Binder design notes: a type III secretion system chaperone

The target is a type III secretion system chaperone from Pseudochelatococcus lubricantis, and the binder is a minibinder of 86 residues.

Target sequence (possibly one domain of the protein): MSTLADPTFLFSEFGRKLGLPDLKLDDNNAIRLTFDDIVIDAQYDPDKRHLILLSVIGNLPAAVDTERYANLLEVNLAGLLVGTGAIGLDRQENRLIYADHLSFEGLEQAAFEEFFRQSVNVAEAWRNLISSREFTADARPDAVSAGEQLASLRV

Starting binder sequence: MIRIVREDGRLTVDMDDEEPRTIPVDDAGALIELLYRLVVSREPIEVIDASSGDRYLIDFREDLRSALSKSSSPAEALVAVLLRRR

Structure prediction before any mutation:
Amino acid sequence: MSTLADPTFLFSEFGRKLGLPDLKLDDNNAIRLTFDDIVIDAQYDPDKRHLILLSVIGNLPAAVDTERYANLLEVNLAGLLVGTGAIGLDRQENRLIYADHLSFEGLEQAAFEEFFRQSVNVAEAWRNLISSREFTADARPDAVSAGEQLASLRV
Amino acid sequence: MIRIVREDGRLTVDMDDEEPRTIPVDDAGALIELLYRLVVSREPIEVIDASSGDRYLIDFREDLRSALSKSSSPAEALVAVLLRRR
Repeated sequence: MSTLADPTFLFSEFGRKLGLPDLKLDDNNAIRLTFDDIVIDAQYDPDKRHLILLSVIGNLPAAVDTERYANLLEVNLAGLLVGTGAIGLDRQENRLIYADHLSFEGLEQAAFEEFFRQSVNVAEAWRNLISSREFTADARPDAVSAGEQLASLRV
Repeated sequence: MIRIVREDGRLTVDMDDEEPRTIPVDDAGALIELLYRLVVSREPIEVIDASSGDRYLIDFREDLRSALSKSSSPAEALVAVLLRRR
């Protein structure tokens, strides 16, 4: 029985269902989980009783025009009508990151586990999106010009 | 024009020259992938609520651009259109 949304208990029960008997937060209240190729980094804040979730989606192409960023932002905003998480841009490493958080107030085990399932589902969708032909094909001349000039210019 | 019919927790998406696709409204990942295709297409979208017959027209090229000329946030304009529901 969950004792008032205790993170130790919630992760232990989650781990048991996943076949991971030692699933627990580390000394920094952090944990990294990998679902196929989706990496979830989560950290619990005991003062706010929130779990913060991040998933690095992937690097953006070298040249992303304004329209493509606008499209990502439009989808991101509309996506908040579907779920609670959002993407952000790490400018330093030019990568897309999915973020969400989960309040532990009144949190039941089923909702805790569903949060991870949905987060993986959404993170995978963002990864598929930035890998899609619709996204990468609109990558401007670097994709086309590089293909025609790779033998002569970019060795 | 893209047509989306909402019925019984599902969205049936009818795009030109494609077979209709049905997506559960509780599949957040599928919805995000759909939203990207809709945004990139820039075609007008008609959303039909099958139970009420209500119709909503969303035109990313016209309404959002007009709103954006008065705002610095495309995301803010998109939410305003989507949340308006009309």

Every structure and every binding outcome in these notes is computed; none has been measured.

The first edit is F60M, in a loop of the binder. In the starting design, which is the first working design, F60 makes no steady contact with the target. Checked in silico, F60M looks like a wash. M60 makes no steady contact either, and swapping one large nonpolar side chain for another away from the target plausibly changes little. The edit is not kept.

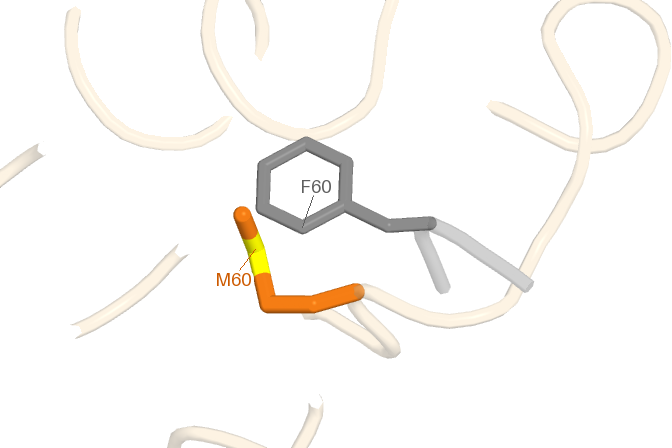
F60M in close-up, with the old side chain in gray and the new one in orange; target residues would be blue, but none is close enough to be drawn. Throughout, dashed lines are the polar contacts of just the one model drawn; some don't hold up in repeat predictions, and the text doesn't count them.

Next come I32L + Y36R, both on the binder's helix 1. I32 packs against the target's V122, A125 and W126, while Y36 lies against V75, L129, E134 and F135. One would expect this variant to bind the target far more weakly than the working design does. The model finds no reliable placement for the edited binder, so its new contacts can't be read. A likely reason is that R36 puts a charge where an aromatic ring met mostly nonpolar residues, though I32L may share the blame. Both edits are dropped.

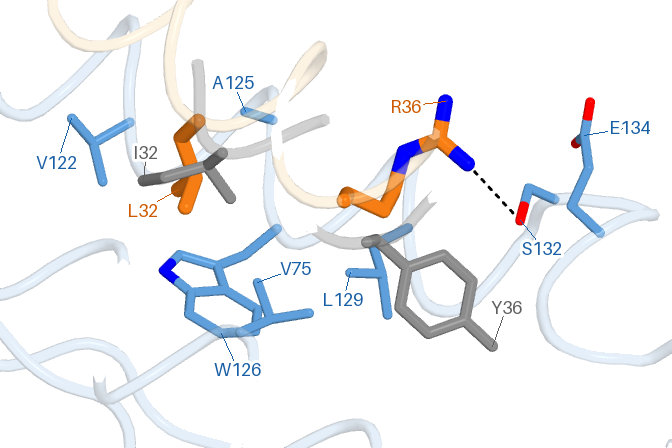
I32L and Y36R in close-up, with the target's V75, V122, A125, W126, L129, S132 and E134.

The next design pairs Y36V on helix 1 with A75M on helix 2. Y36 still has its contacts with the target's V75, L129, E134 and F135; A75 has no steady contact. In the Y36V + A75M variant, recognition of the target is predicted to be much poorer. Again no dependable pose emerges. Valine is nonpolar but much smaller than tyrosine and has no ring, so it probably fills this site badly. The pair can't show what A75M does by itself. Neither edit is carried forward.

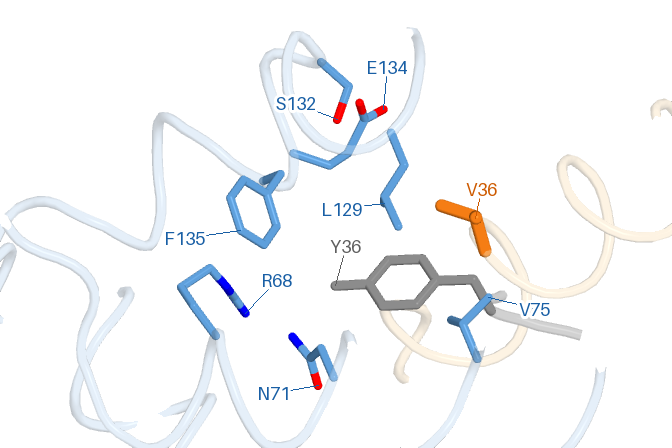
Y36V in close-up, with the target's R68, N71, V75, L129, S132, E134 and F135.

Consider Y36V + A75S. The starting contacts are the same: Y36 on the target's V75, L129, E134 and F135, and nothing steady from A75. Relative to the working design, the predicted affinity of this binder is sharply lowered. The placement is once more too uncertain to interpret. Y36V is common to this design and the one before it, which makes the lost aromatic ring the likelier culprit, but S75 isn't tested apart from it. The working design stays as it was.

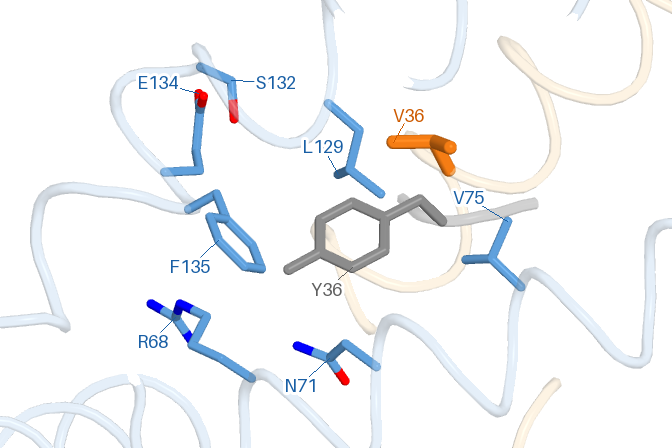
Y36V in close-up, from the design that also carries A75S, with the target's R68, N71, V75, L129, S132, E134 and F135.

The next edit is A28F, near the start of helix 1, where the small A28 packs against the target's Q118. Variant A28F -> predicted affinity loss. The model gives no trustworthy pose, so the contacts of F28 are unknown. Phenylalanine is far bulkier than alanine, and there may not be room for it this close to the target. A28 stays.

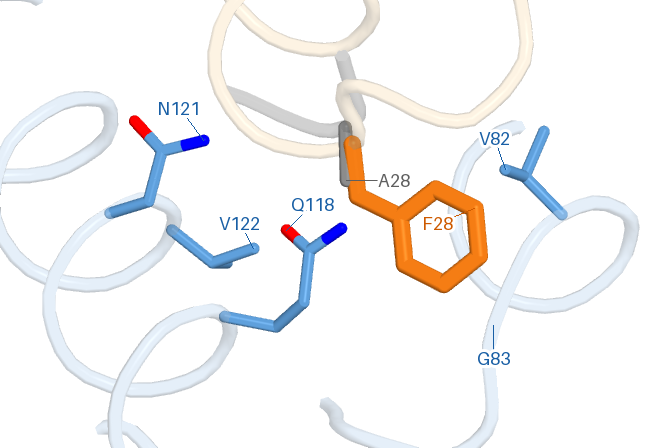
A28F in close-up, with the target's V82, G83, Q118, N121 and V122.

Y36F takes only the hydroxyl group off the tyrosine on helix 1 and leaves the ring. Y36 packs against the target's V75, L129, E134 and F135. Against the working design, the Y36F variant is predicted to win on affinity. F36 keeps all of those contacts, while I32 now also reaches the target's V75 and V79 reaches A78. Phenylalanine is less polar than tyrosine, which probably suits a site lined largely with nonpolar side chains. Y36F is kept, and the working design now carries F36.

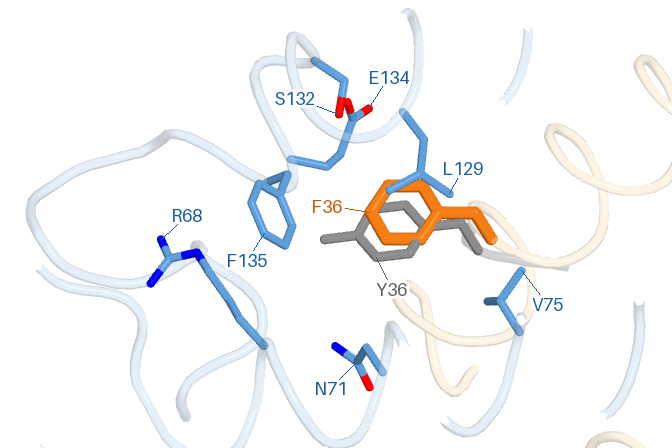
Y36F in close-up, with the target's R68, N71, V75, L129, S132, E134 and F135.

Two more helix 1 positions change together in A30P + L35G. A30 makes only slight contact with the target's N121, and L35 packs against A78. Checked in silico, the pair looks like a binder downgrade. Both contacts disappear, and the binder sits differently on the target. Proline and glycine both tend to disturb helices, and glycine also has no side chain to replace leucine's, so either edit could be responsible. Both are discarded.

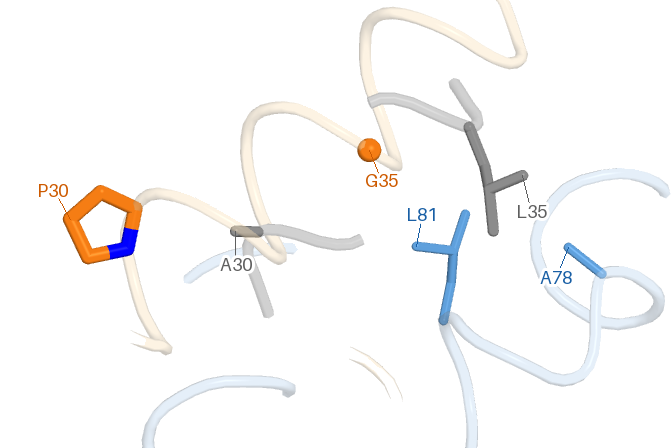
A30P and L35G in close-up, with the target's A78 and L81.

V39S + S71G joins an edit on helix 1 to one in a loop. V39 packs against the target's N71, E74 and V75, while the binder's own S71 touches nothing steadily. One would expect this variant to bind the target more tightly than the working design does. S39 now hydrogen-bonds to the target's N71 and E74, something valine's side chain can't do, and that probably helps. Elsewhere, R37 gains a salt bridge with E134, F36 reaches N71 and V40 reaches R68, while A75 loses its packing on E74. G71 still makes no steady contact, but the share of each edit is unknown. Both are kept.

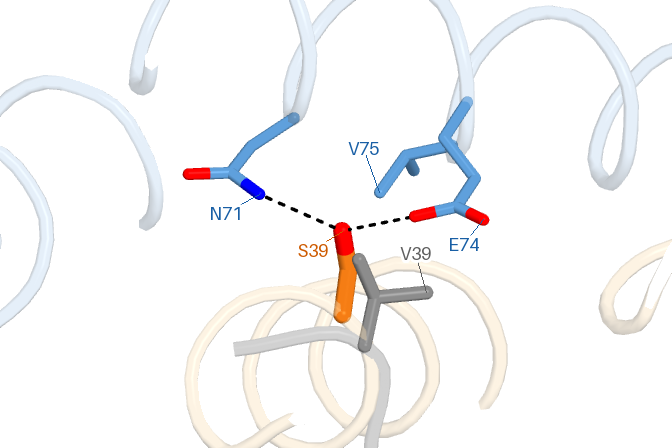
V39S in close-up, with the target's N71, E74 and V75.

A28S + G29A alters neighbors on helix 1. A28 packs against the target's Q118, and the backbone of G29 hydrogen-bonds to N121. In the A28S + G29A variant, recognition of the target is predicted to be far poorer. S28 makes only light contact with T84, Q118 and V122. A29 packs against N121, but the backbone hydrogen bond is gone, as are D27's hydrogen bond to N121 and V40's contact with R68. Even a small added side chain at 29 may disturb this polar contact, though the two edits can't be separated. The working design keeps A28 and G29.

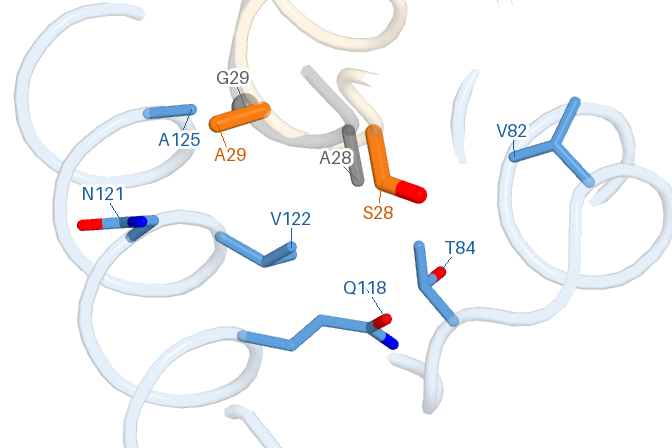
A28S and G29A in close-up, with the target's V82, T84, Q118, N121, V122 and A125.

R37E + L83I pairs a charge reversal on helix 1 with a change of shape on helix 2. R37 forms a salt bridge with the target's E134, and L83 packs against V82. Consider R37E + L83I: relative to the working design, the predicted affinity of this binder is greatly lowered. Neither new residue makes a steady contact. E37 is an acid where the target also offers an acid, so repulsion probably replaces attraction. R42's salt bridge with E74 is lost too, along with contacts from E76 and V79, and L83I may add to the damage. Neither edit goes forward.

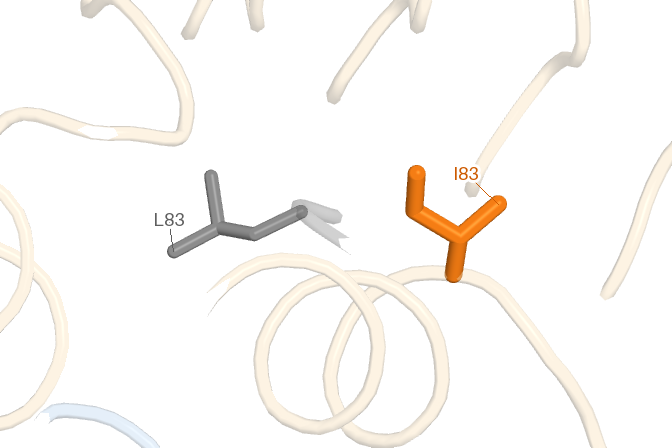
L83I in close-up, with the old binder laid onto the new pose; no target residue is close enough to be drawn.

G29H + V79F enlarges one residue on helix 1 and one on helix 2. G29 offers its backbone hydrogen bond to the target's N121, and V79 packs against A78, L81 and V82. Variant G29H + V79F -> predicted affinity loss. H29 does find hydrogen bonds to N121 and N128 and packs against E124 and A125, while F79 rests on L80 and L81. But the binder shifts, D27 loses its hydrogen bond to N121, A28 leaves Q118, and E33 ends up near E134, acid beside acid. The added bulk may force that shift, but which edit does so is unclear. Both are dropped.

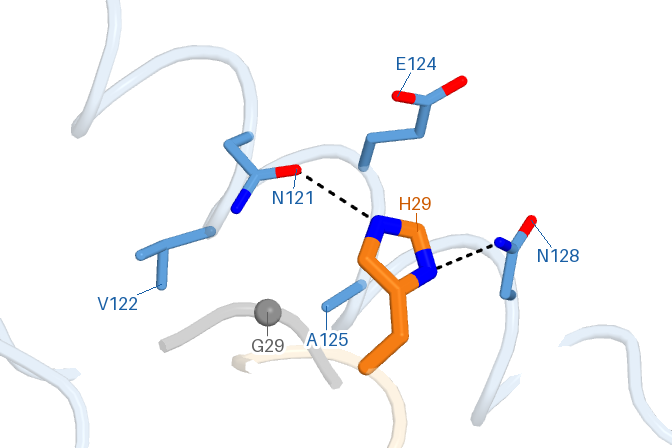
G29H in close-up, with the target's N121, V122, E124, A125 and N128.

I32A + E33D shortens two adjacent side chains on helix 1. I32 packs against the target's V75, A125 and W126; E33 packs against A125 and hydrogen-bonds to N128. Against the working design, the I32A + E33D variant is predicted to lose heavily on affinity. No reliable pose remains to inspect. Alanine offers much less nonpolar surface than isoleucine, and aspartate has a shorter reach than glutamate, so either change could weaken the contact. I32 and E33 stay.

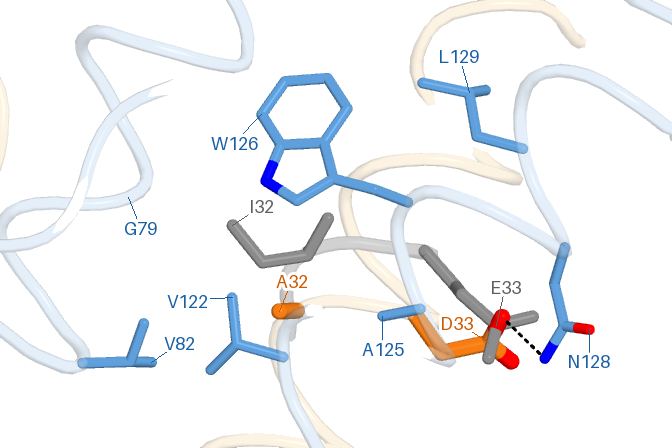
I32A and E33D in close-up, with the target's G79, V82, V122, A125, W126, N128 and L129.

G29S + L35M is also on helix 1. The backbone of G29 hydrogen-bonds to the target's N121, while L35 packs against V75 and A78. Checked in silico, the pair looks like a severe binder downgrade. M35 packs against the same two residues as before. S29 packs against N121 and V122, but its backbone hydrogen bond is lost, as are those from D27 to N121 and from E33 to N128. The added side chain at 29 may again be the problem, though L35M isn't cleared. Neither edit is kept.

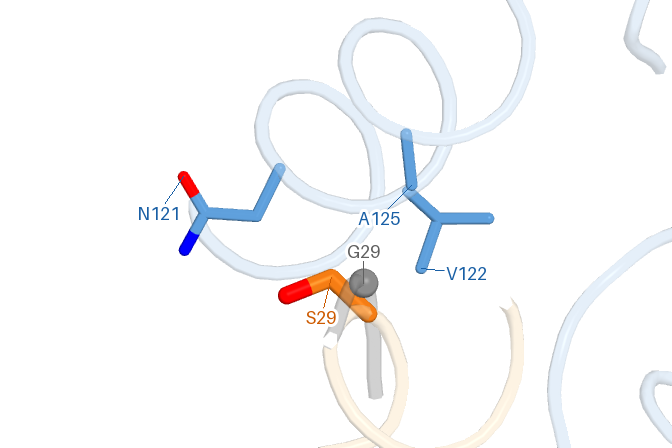
G29S in close-up, with the target's N121, V122 and A125.

A28L returns to the start of helix 1, where A28 packs against the target's Q118. One would expect the A28L variant to bind the target more weakly than the working design does. Yet L28 packs against V82 and V122 as well as Q118, and D26 gains a backbone hydrogen bond to Q118. The contacts alone don't explain the loss; crowding by the larger side chain is one possibility. A28 remains.

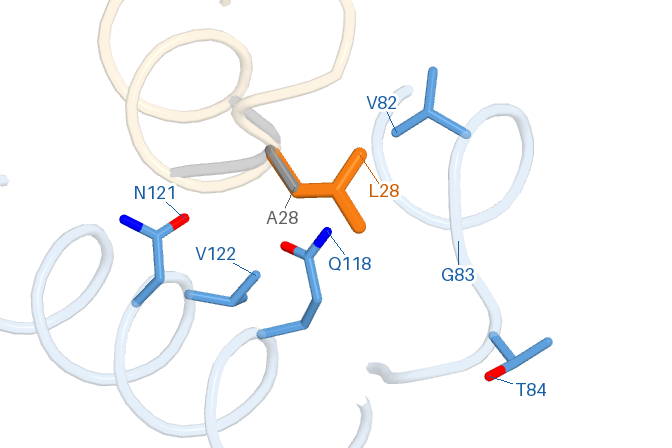
A28L in close-up, with the target's V82, G83, T84, Q118, N121 and V122.

A75M now appears alone, on helix 2 of a working design that has F36. A75 only grazes the target's E74 and A78. In the A75M variant, recognition of the target is predicted to be better. M75 packs firmly against both residues, probably because its longer nonpolar side chain covers more of the surface. This comes despite the loss of E33's hydrogen bond to N128 and L35's packing on A78. A75M joins the working design.

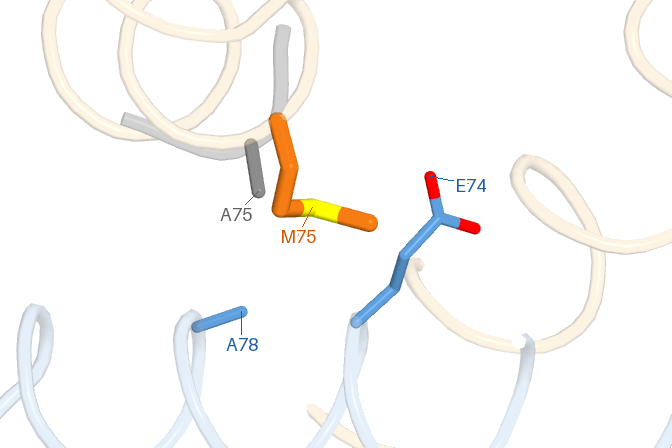
A75M in close-up, with the target's E74 and A78.

L35F places an aromatic ring on helix 1 where L35 now makes only light contact with the target's V75 and A78. Consider L35F: relative to the working design, the predicted affinity of this binder is lowered. F35 packs more fully against both residues, and E33 regains its hydrogen bond to N128, but A28 no longer packs against Q118. The wider ring may fit only at its neighbors' expense. L35 stays.

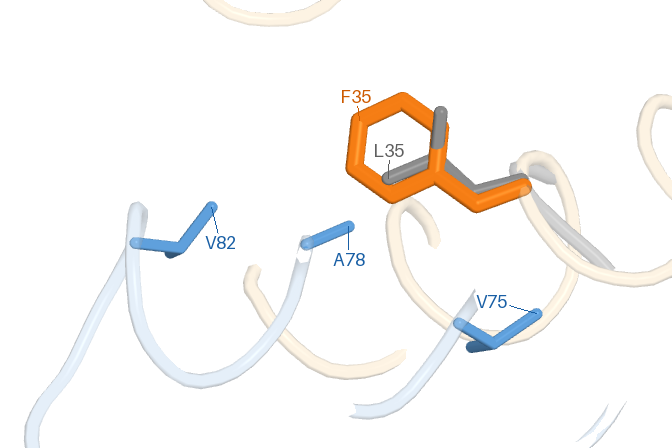
L35F in close-up, with the target's V75, A78 and V82.

E7R + A67S changes a residue on the binder's first strand and another in a loop, neither in steady contact with the target. Variant E7R + A67S -> predicted affinity gain. R7 and S67 make no steady contact either. The one change at the interface is that E33 again hydrogen-bonds to the target's N128, and nothing shows how such distant edits would bring that about. The cause stays open, as does the share of each edit. Both are carried forward.

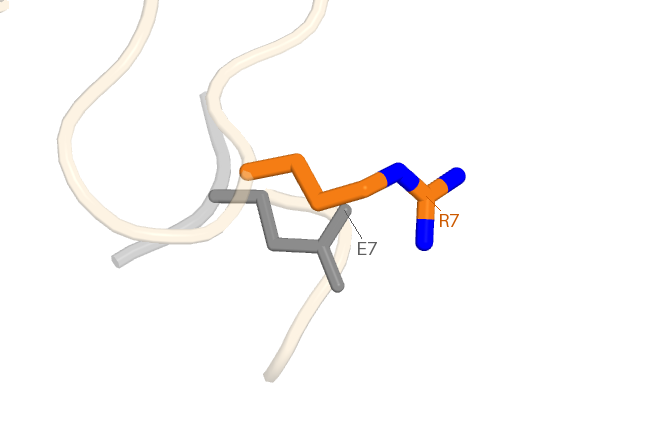
E7R in close-up; no target residue is close enough to be drawn.

I32Y + R37N is again on helix 1. I32 packs against the target's V75, A125 and W126, and R37 forms its salt bridge with E134. Against the working design, the I32Y + R37N variant is predicted to lose on affinity by a wide margin. Y32 keeps its predecessor's contacts and adds V122. N37, though, only brushes E134, since a neutral side chain can't form a salt bridge. The hydrogen bonds from D27 and G29 to N121 vanish, and so does A28's packing on Q118. The two edits can't be told apart here, and neither is kept.

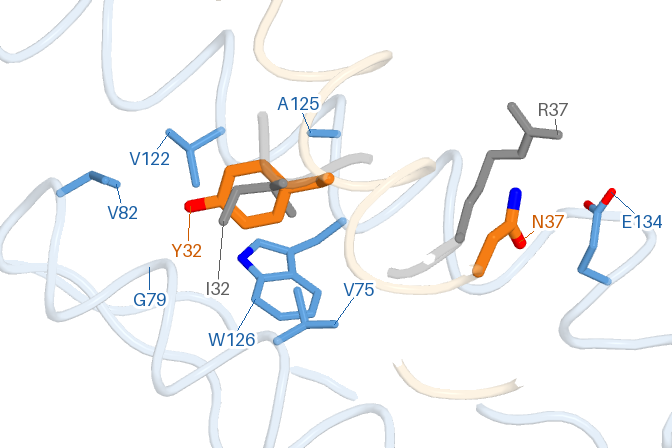
I32Y and R37N in close-up, with the target's V75, G79, V82, V122, A125, W126 and E134.

The best design overall is therefore the one completed by E7R + A67S, which also carries Y36F, V39S, S71G and A75M. It is predicted to bind far better than the starting design.

Final binder sequence: MIRIVRRDGRLTVDMDDEEPRTIPVDDAGALIELLFRLSVSREPIEVIDASSGDRYLIDFREDLRSSLSKGSSPMEALVAVLLRRR

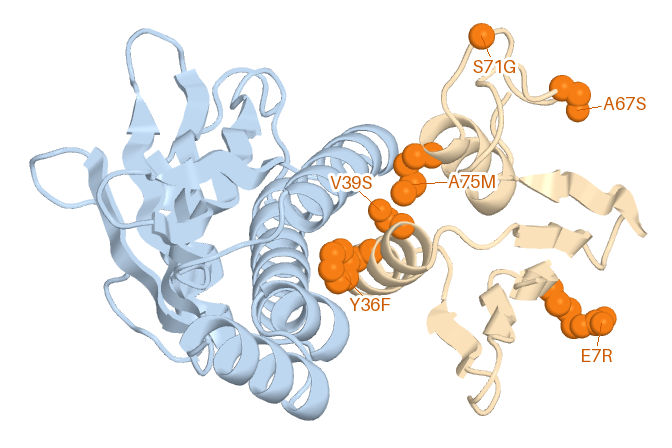
The whole final complex, with the target in pale blue, the binder in pale orange, and the side chains that differ from the start as orange spheres.

What this target wants, as far as the predictions go, is a helix 1 with a nonpolar face and polar groups placed around it. Position 36 carries much of the interface and favors a large aromatic side chain, phenylalanine over tyrosine, against the target's V75, L129 and F135. Arginine and valine fared badly there, though always with a second edit. At 32 the predictions favor isoleucine; leucine, alanine and tyrosine all came with large losses, but each had a partner edit. Leucine suits 35, where phenylalanine alone was worse.

At the start of the helix, small is favored. Alanine at 28 did better than phenylalanine or leucine, each tested alone. Glycine at 29 goes with a backbone hydrogen bond to N121, and every design that replaced it lost ground, always alongside another edit.

Polar partners matter too. Arginine at 37 can pair with the target's E134, and an acid or a neutral residue there came with large losses, again in pairs. Serine at 39 can hydrogen-bond to N71 and E74, although its gain arrived together with S71G. On helix 2, methionine at 75 is the clearest gain from added size, since it was predicted to help when tested alone on a design with F36.

The things to avoid are bulk at 28, side chains at 29, and the loss of the ring at 36 or of the positive charge at 37. More contact is not a safe guide by itself: A28L and L35F both touched the target more fully at the edited position, and both were predicted to bind more weakly.